The target is trafficking protein particle complex subunit 2-like protein from Eucestoda, the tapeworms, or possibly one domain of it. Its site for this 66-residue minibinder spans one face of a helix and the neighboring strand and loops.

Target sequence: MLPAGFVGPCFGRMCECVAVISSKNSPLFFKTSNPDEFLSNQFRVYGSLDIVEEKLARLSSRSSYGDKEMTNNYLGMLYPIDDHYVYGYVTNTNIKFILVQEAHSTVNDLLKSNTAAQVDSQVKKTFETLHDAYVDLVSSPFYIPNTPIDPSTSAATKKFERVVDEILKRSANTMISKL

Starting binder: GEPERRARAFLPFLLSEIRQNKHEIKNPGMRRLVDLVQRILEEGQGLDPLAVYREKKRRLDEYLAQ

This is the structural model for those sequences.
């Protein structure tokens, strides 16, 4: 079992891709556990940005009442496409995180017993892990917020990549052990 | 506008990502598609980024529908 308080993000689901998008909607980071889906996942992430902005606009107009930054970081599922589900999250500084989950038939069979709330809770905890890693990254004096996160440039950006790698590896290992 | 700005940021990022990561692609059909996209991106510099994005997405969608 991982450290206390760690809930295995994407347990029973395949987190296939993680991306970080700047406040100006420029890409900062991208990683996928499935190289053969590399190009598709790039376009899945890029294509999600209109939906992110639509959701942010609706949340702003509905909850202009001072609480959007404290209660609505998690955007939920942005859209389903083929065998994939795309989820979004926005930080208080308007940095966006995008997760792409692959839904395998074996995973889908297992998740038939799960509620939508259980799935959302698992994805939300994954985003919270990623958000914590991002906060640690921007606390580094060697990283400039809203700039590319290049793991080759510093220990801080490499540490961020390692958190992403653990998110992606755990999901893949779970699927392998169940096949 | 906003779509054009996104394409201007996305296409160079995508090209850089392709160059760094395409060696990990094992499926020969996907490798050929990525090589095609790389060539189009390199040849399309100076063109309307939104038009380039739309054409590449169309070709990708067409390929994936086969």
């Amino acid at each position: 079992m991982l450290p206390a308080g760690f809930v295995g993000p994407c347990f029973g689901r395949m987190c296939e891709c993680v991306a970080v998008i700047s406040s100006k909607n420029s890409p900062l980071f991208f990683k996928t556990s499935n190289p053969d889906e590399f190009l598709s996942n790039q376009f899945r992430v890029y294509g999600s940005l209109d939906i992110v902005e639509e959701k942010l606009a609706r949340l702003s107009s509905r909850s202009s009442y001072g609480d959007k930054e404290m209660t609505n970081n998690y955007l939920g599922m942005l859209y389903p496409i083929d065998d994939h589900y795309v989820y979004g999250y926005v930080t208080n500084t308007n940095i966006k995180f995008i997760l792409v989950q692959e839904a395998h038939s074996t995973v889908n069979d297992l998740l038939k017993s799960n509620t939508a709330a259980q799935v959302d809770s698992q994805v939300k905890k994954t985003f919270e892990t990623l958000h914590d890693a991002y906060v640690d990254l921007v606390s580094s004096p060697f990283y400039i917020p809203n700039t590319p996160i290049d793991p080759s440039t510093s220990a801080a950006t490499k540490k961020f990549e390692r958190v992403v790698d653990e998110i992606l590896k755990r999901s893949a290992n779970t699927m392998i052990s169940k096949l | 506008g906003e779509p054009e700005r996104r394409a201007r940021a996305f296409l160079p990022f995508l090209l850089s990502e392709i160059r760094q990561n395409k060696h990990e692609i094992k499926n020969p059909g996907m490798r050929r598609l990525v090589d095609l996209v790389q060539r189009i991106l390199e040849e399309g510099q100076g063109l309307d980024p939104l038009a380039v994005y739309r054409e590449k997405k169309r070709r990708l969608d067409e390929y994936l529908a086969q």

Every structure here was predicted, and every effect comes from a computed assessment of the interface, not from a measurement.

At the start, the binder's first helix lay against the target's Phe38, Leu39, Gln42, Phe43 and Tyr46. The following loop met target Pro35 and Asp36, while the second and third helices added hydrophobic contacts. All mutations below were made in the binder.

The first variant had isoleucine in place of Phe10, and predicted affinity rose. Both side chains reached from the first helix to target Gln42, Phe43 and Tyr46, but the pose shifted. Binder Ala7 gained contact with target Phe43, Ala9 moved from target Ser26 to Tyr46, and Arg6 traded target Asn25 and Leu49 for Gly47. A smaller, still hydrophobic residue may have let the helix settle differently against the aromatic rings. This became the running best.

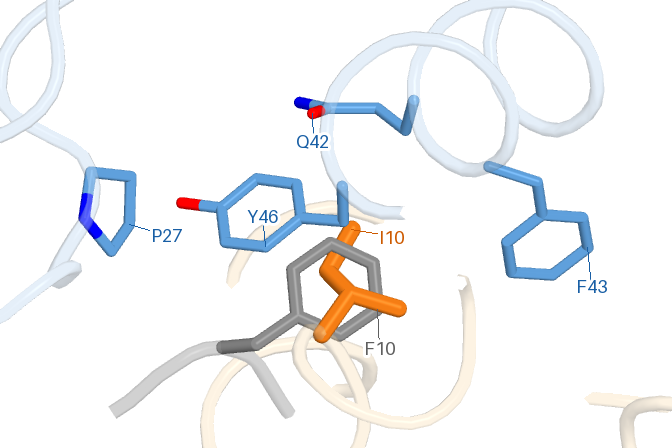
Isoleucine (orange) in place of binder Phe10 (gray), with target Pro27, Gln42, Phe43 and Tyr46 in blue. Here and below, any dashes link polar atoms that lie close in one sampled model; the discussion ignores those that don't recur across predictions.

Threonine in place of Pro12, together with alanine in place of Met30, was strongly disfavored by the calculation. Pro12, in the first helix, had made no consistent target contact, whereas Met30, in the second, had rested against target Asp36. The variant could not be placed reliably. Losing the methionine's packing is one possible cause, but the two mutations cannot be separated.

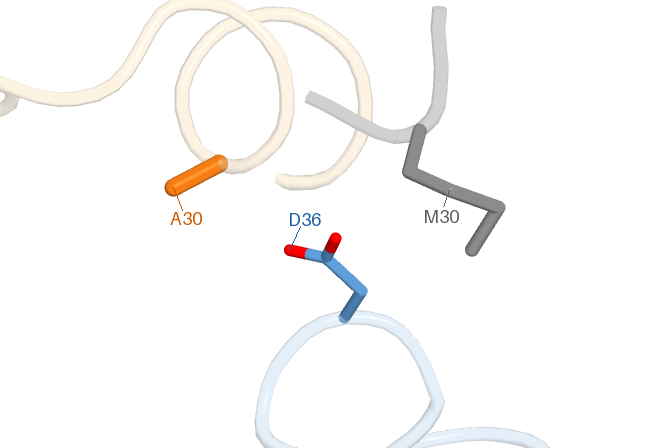
Alanine in place of Met30 near target Asp36, with the variant overlaid on the earlier pose.

With leucine in place of Glu24, predicted affinity fell sharply. This residue at the end of the first helix touched target Pro35 either way. Elsewhere, binder Ala9, Ile10 and Ile18 lost contact with target Tyr46, Gln42 and Leu39, respectively, although Arg6 regained target Leu49. The mutation seems to have loosened packing along the helix.

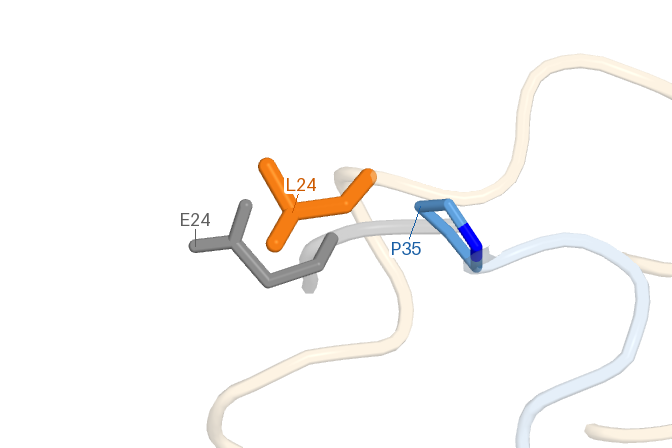
Leucine in place of Glu24, beside target Pro35.

Next came phenylalanine in place of Ile10 and alanine in place of Gly29, a pair the calculation heavily disfavored. Position 10 kept its partners, and position 29, in the second helix, had no lasting target contact in either form. The pose moved, restoring binder Glu2's hydrogen bond to target Asn25 but separating Ala7 from target Phe43. Undoing the earlier gain probably explains part of the drop, and Ala29 may have added an indirect cost.

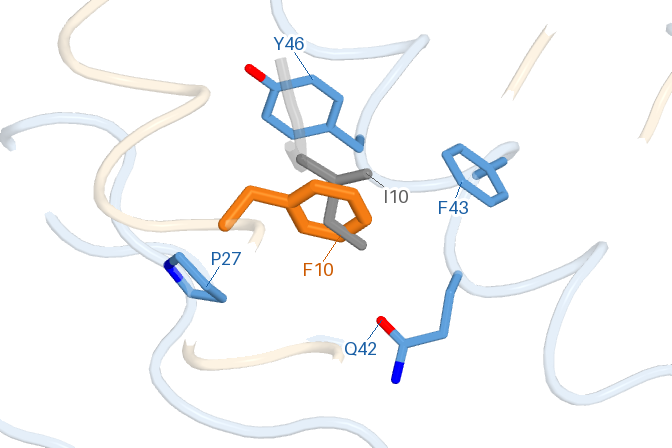
Phenylalanine in place of Ile10, among target Pro27, Gln42, Phe43 and Tyr46.

Predicted affinity also fell steeply with threonine in place of Ile10. Isoleucine had nestled against target Gln42, Phe43 and Tyr46, while the variant had no dependable pose. Threonine is branched like isoleucine but smaller and polar, and its hydroxyl was probably a poor match for this largely aromatic patch.

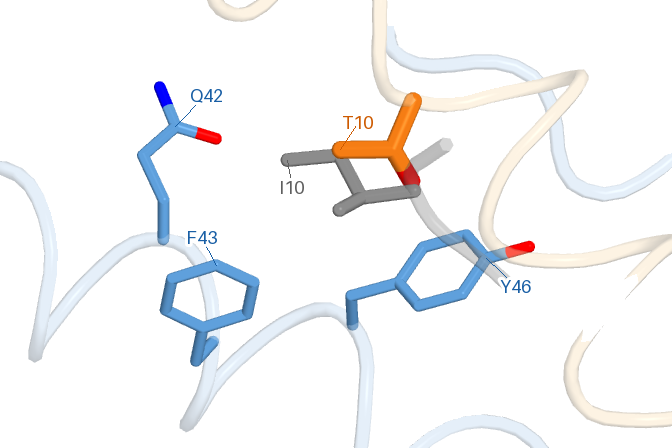
Threonine in place of Ile10, with target Gln42, Phe43 and Tyr46.

The calculation strongly disfavored glutamine in place of Glu17. From the first helix, the glutamate had touched target Pro27 and hydrogen-bonded to Gln42. Glutamine lay against target Phe30 and Phe38 instead, and the binder shifted, with Arg6 losing its packing against target Gly47 and Asp50. The hydrogen bond may have helped hold this particular pose.

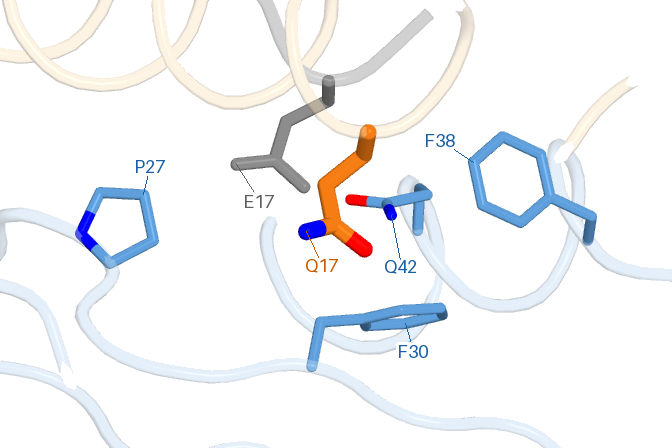
Glutamine in place of Glu17, with target Pro27, Phe30, Phe38 and Gln42.

Combining proline in place of Phe13 with histidine in place of Met30 brought a large fall in predicted affinity. Phe13 had covered target Ser26, Pro27 and Tyr46, and Met30 had met target Asp36. No trustworthy arrangement emerged for the variant. Proline removes the aromatic ring and, directly after binder Pro12, could distort the first helix, though histidine may share the blame.

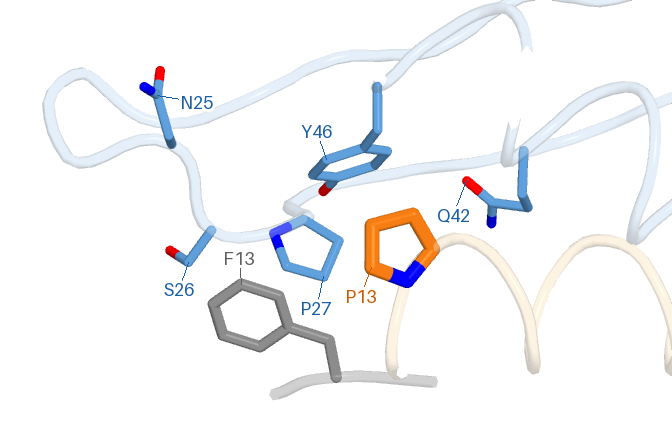
Proline in place of Phe13, superimposed on the earlier pose near target Asn25, Ser26, Pro27, Gln42 and Tyr46.

Phenylalanine in place of Pro3 was disfavored by a wide margin. The proline had touched target Tyr79, and without it the binder's position became uncertain. Proline often suits the first turn of a helix, and a bulky ring may not have fitted there in this pose.

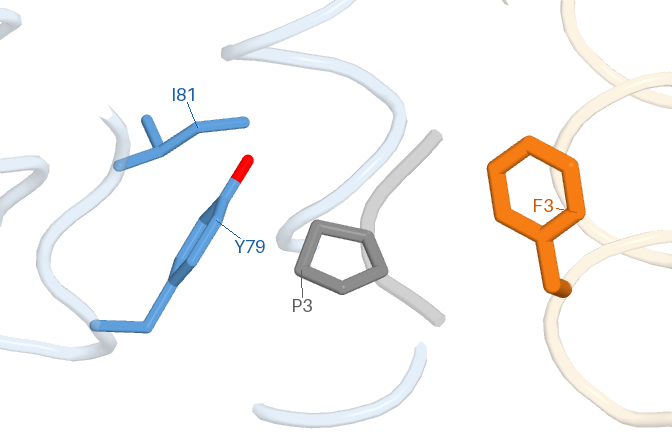
Phenylalanine in place of Pro3, overlaid on the earlier pose beside target Tyr79 and Ile81.

For tyrosine in place of Glu4 plus leucine in place of Phe13, predicted affinity fell a long way. Glu4, early in the first helix, had no regular target partner, while Phe13 had bridged target Ser26, Pro27 and Tyr46. Leucine may have been too small to do the same, but the pose was unreliable and neither mutation was tried alone.

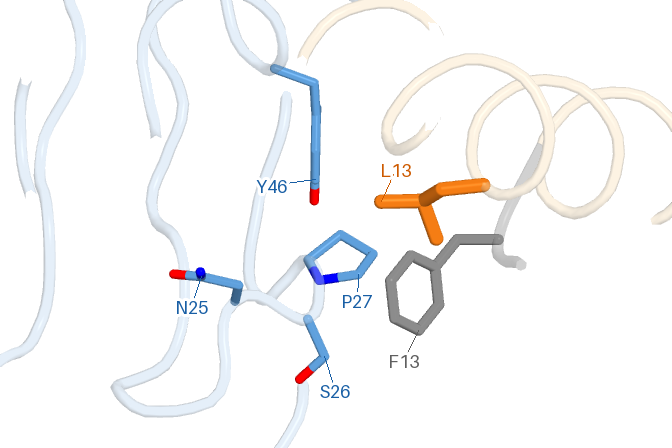
Leucine in place of Phe13, set onto the earlier pose with target Asn25, Ser26, Pro27 and Tyr46.

Arginine in place of Lys57 was heavily disfavored. The lysine had formed a salt bridge from the third helix to target Glu37, and the variant gave no convincing complex. Since arginine keeps the positive charge, the contacts do not explain so large an effect.

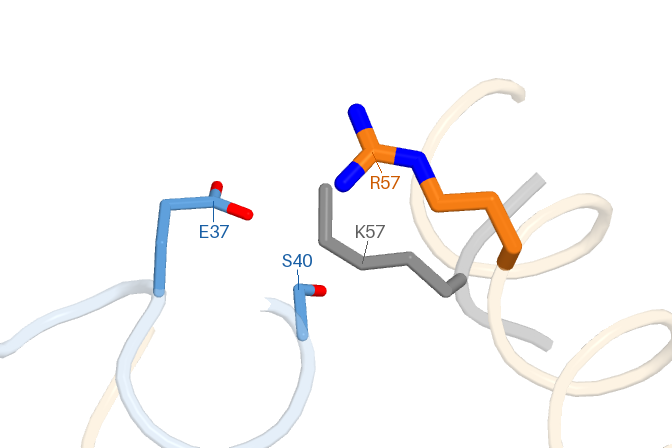
Arginine in place of Lys57, near target Glu37 and Ser40.

With phenylalanine in place of Ile10 and valine in place of Lys56, predicted affinity rose. Lys56 had made no stable target contact, but valine packed from the third helix onto target Phe43, which binder Phe10 also touched. The pose shifted, and features of the start returned: binder Arg6 met target Asn25 and Tyr46, and Ala7 made a backbone hydrogen bond to that tyrosine. Because position 10 was back to its original residue, comparison with the start isolates Val56 as beneficial, probably through added hydrophobic cover for target Phe43. This variant became the running best.

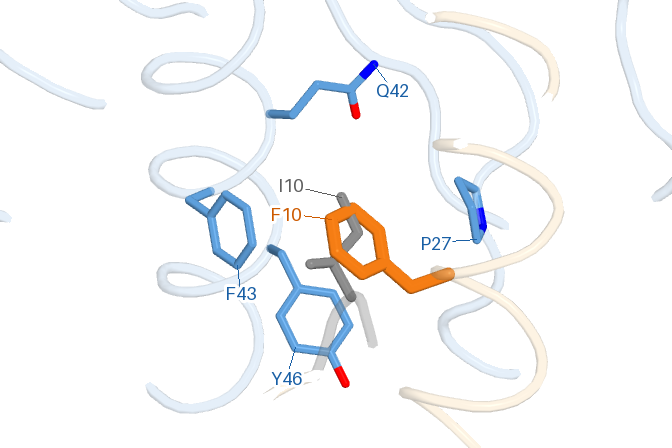
Phenylalanine in place of Ile10, shown with target Pro27, Gln42, Phe43 and Tyr46.

Glycine in place of Pro3 left predicted affinity about level. Both residues only grazed target Tyr46, so in this pose there was apparently little contact to lose. Proline was kept.

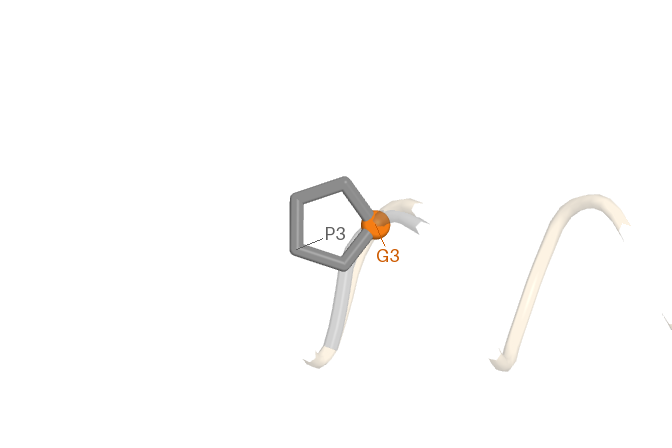
Glycine in place of Pro3, with no target residue near enough to draw.

On this running best, glutamine in place of Glu17 was neither favored nor disfavored. Either side chain leaned on target Phe38. The glutamate no longer had a hydrogen bond to target Gln42, which may be why a previously costly mutation was now tolerated. It was not carried forward.

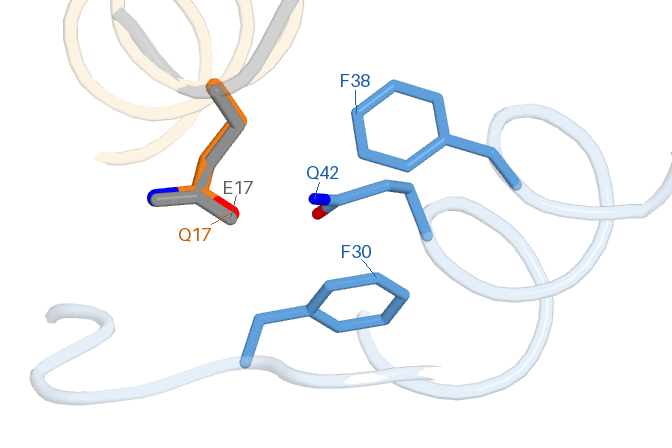
Glutamine in place of Glu17, beside target Phe30, Phe38 and Gln42.

Tyrosine in place of Pro3, paired with valine in place of Ile25, made little difference to predicted affinity. Tyrosine packed against target Asp50 and hydrogen-bonded to it, while the shorter valine in the binder's loop only skimmed target Pro35 and Asp36, where isoleucine had packed. A gain and a loss may have cancelled, or both may have been minor. Neither mutation was retained.

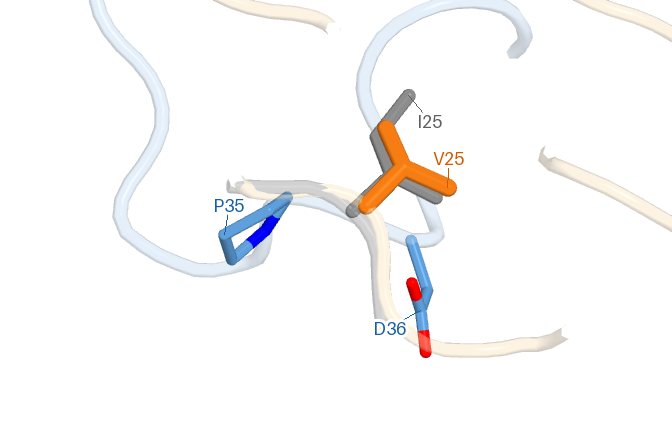
Valine in place of Ile25, next to target Pro35 and Asp36.

Predicted affinity held roughly steady with isoleucine in place of Leu64. Both residues, near the end of the third helix, merely brushed target Ser40, consistent with a peripheral role. The running best stayed as it was.

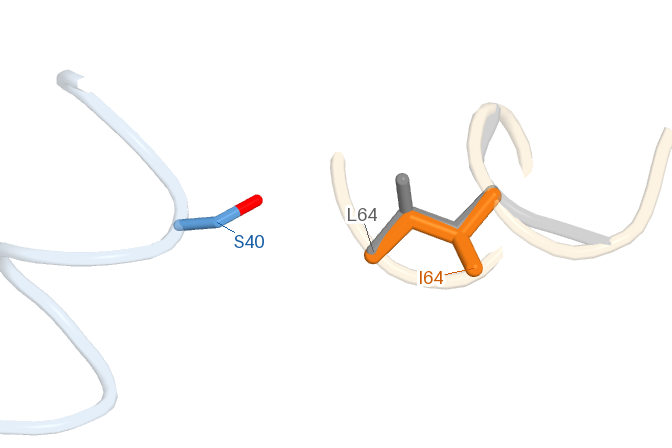
Isoleucine in place of Leu64, near target Ser40.

The best design overall differed from the start only by valine in place of Lys56, and its predicted affinity was far higher, with a confidently modelled interface.

Final binder: GEPERRARAFLPFLLSEIRQNKHEIKNPGMRRLVDLVQRILEEGQGLDPLAVYREVKRRLDEYLAQ

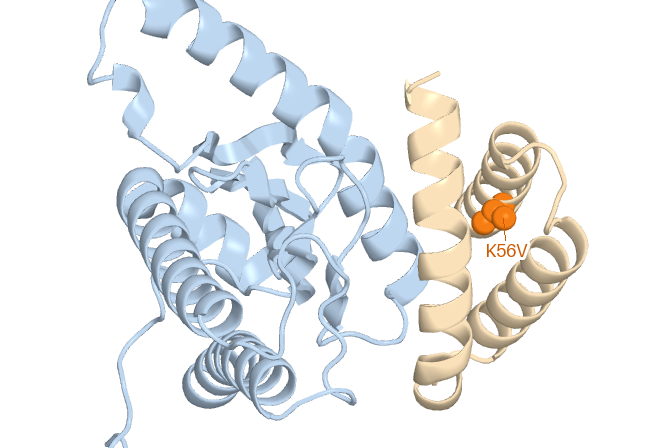
The final complex, with the target pale blue, the binder pale orange and binder Val56 as orange spheres.

For this target, the predictions favor hydrophobic cover over Leu39, Phe43 and Tyr46, supplied by binder positions 10 and 14 in the first helix and Tyr53, Val56 and Leu60 in the third. The clearest lesson is to put a compact nonpolar side chain at binder position 56. Position 10 should stay hydrophobic: isoleucine beat phenylalanine alongside Lys56, but was never tried with Val56. Around that core, the favored design has aromatic Phe13 against target Pro27, Phe29 and Phe30, positively charged Arg6 paired with target Asp50, and backbone hydrogen bonds from Lys26 and Asn27 to target Asp36.

The predictions argue against threonine at binder position 10, leucine at 24, arginine at 57 and phenylalanine at 3. They also caution against replacing binder Phe13 or Met30, though that evidence comes only from paired mutations. Binder positions 3 and 17 were sensitive in one pose and tolerant in another, so judge each mutation against the design that will carry it.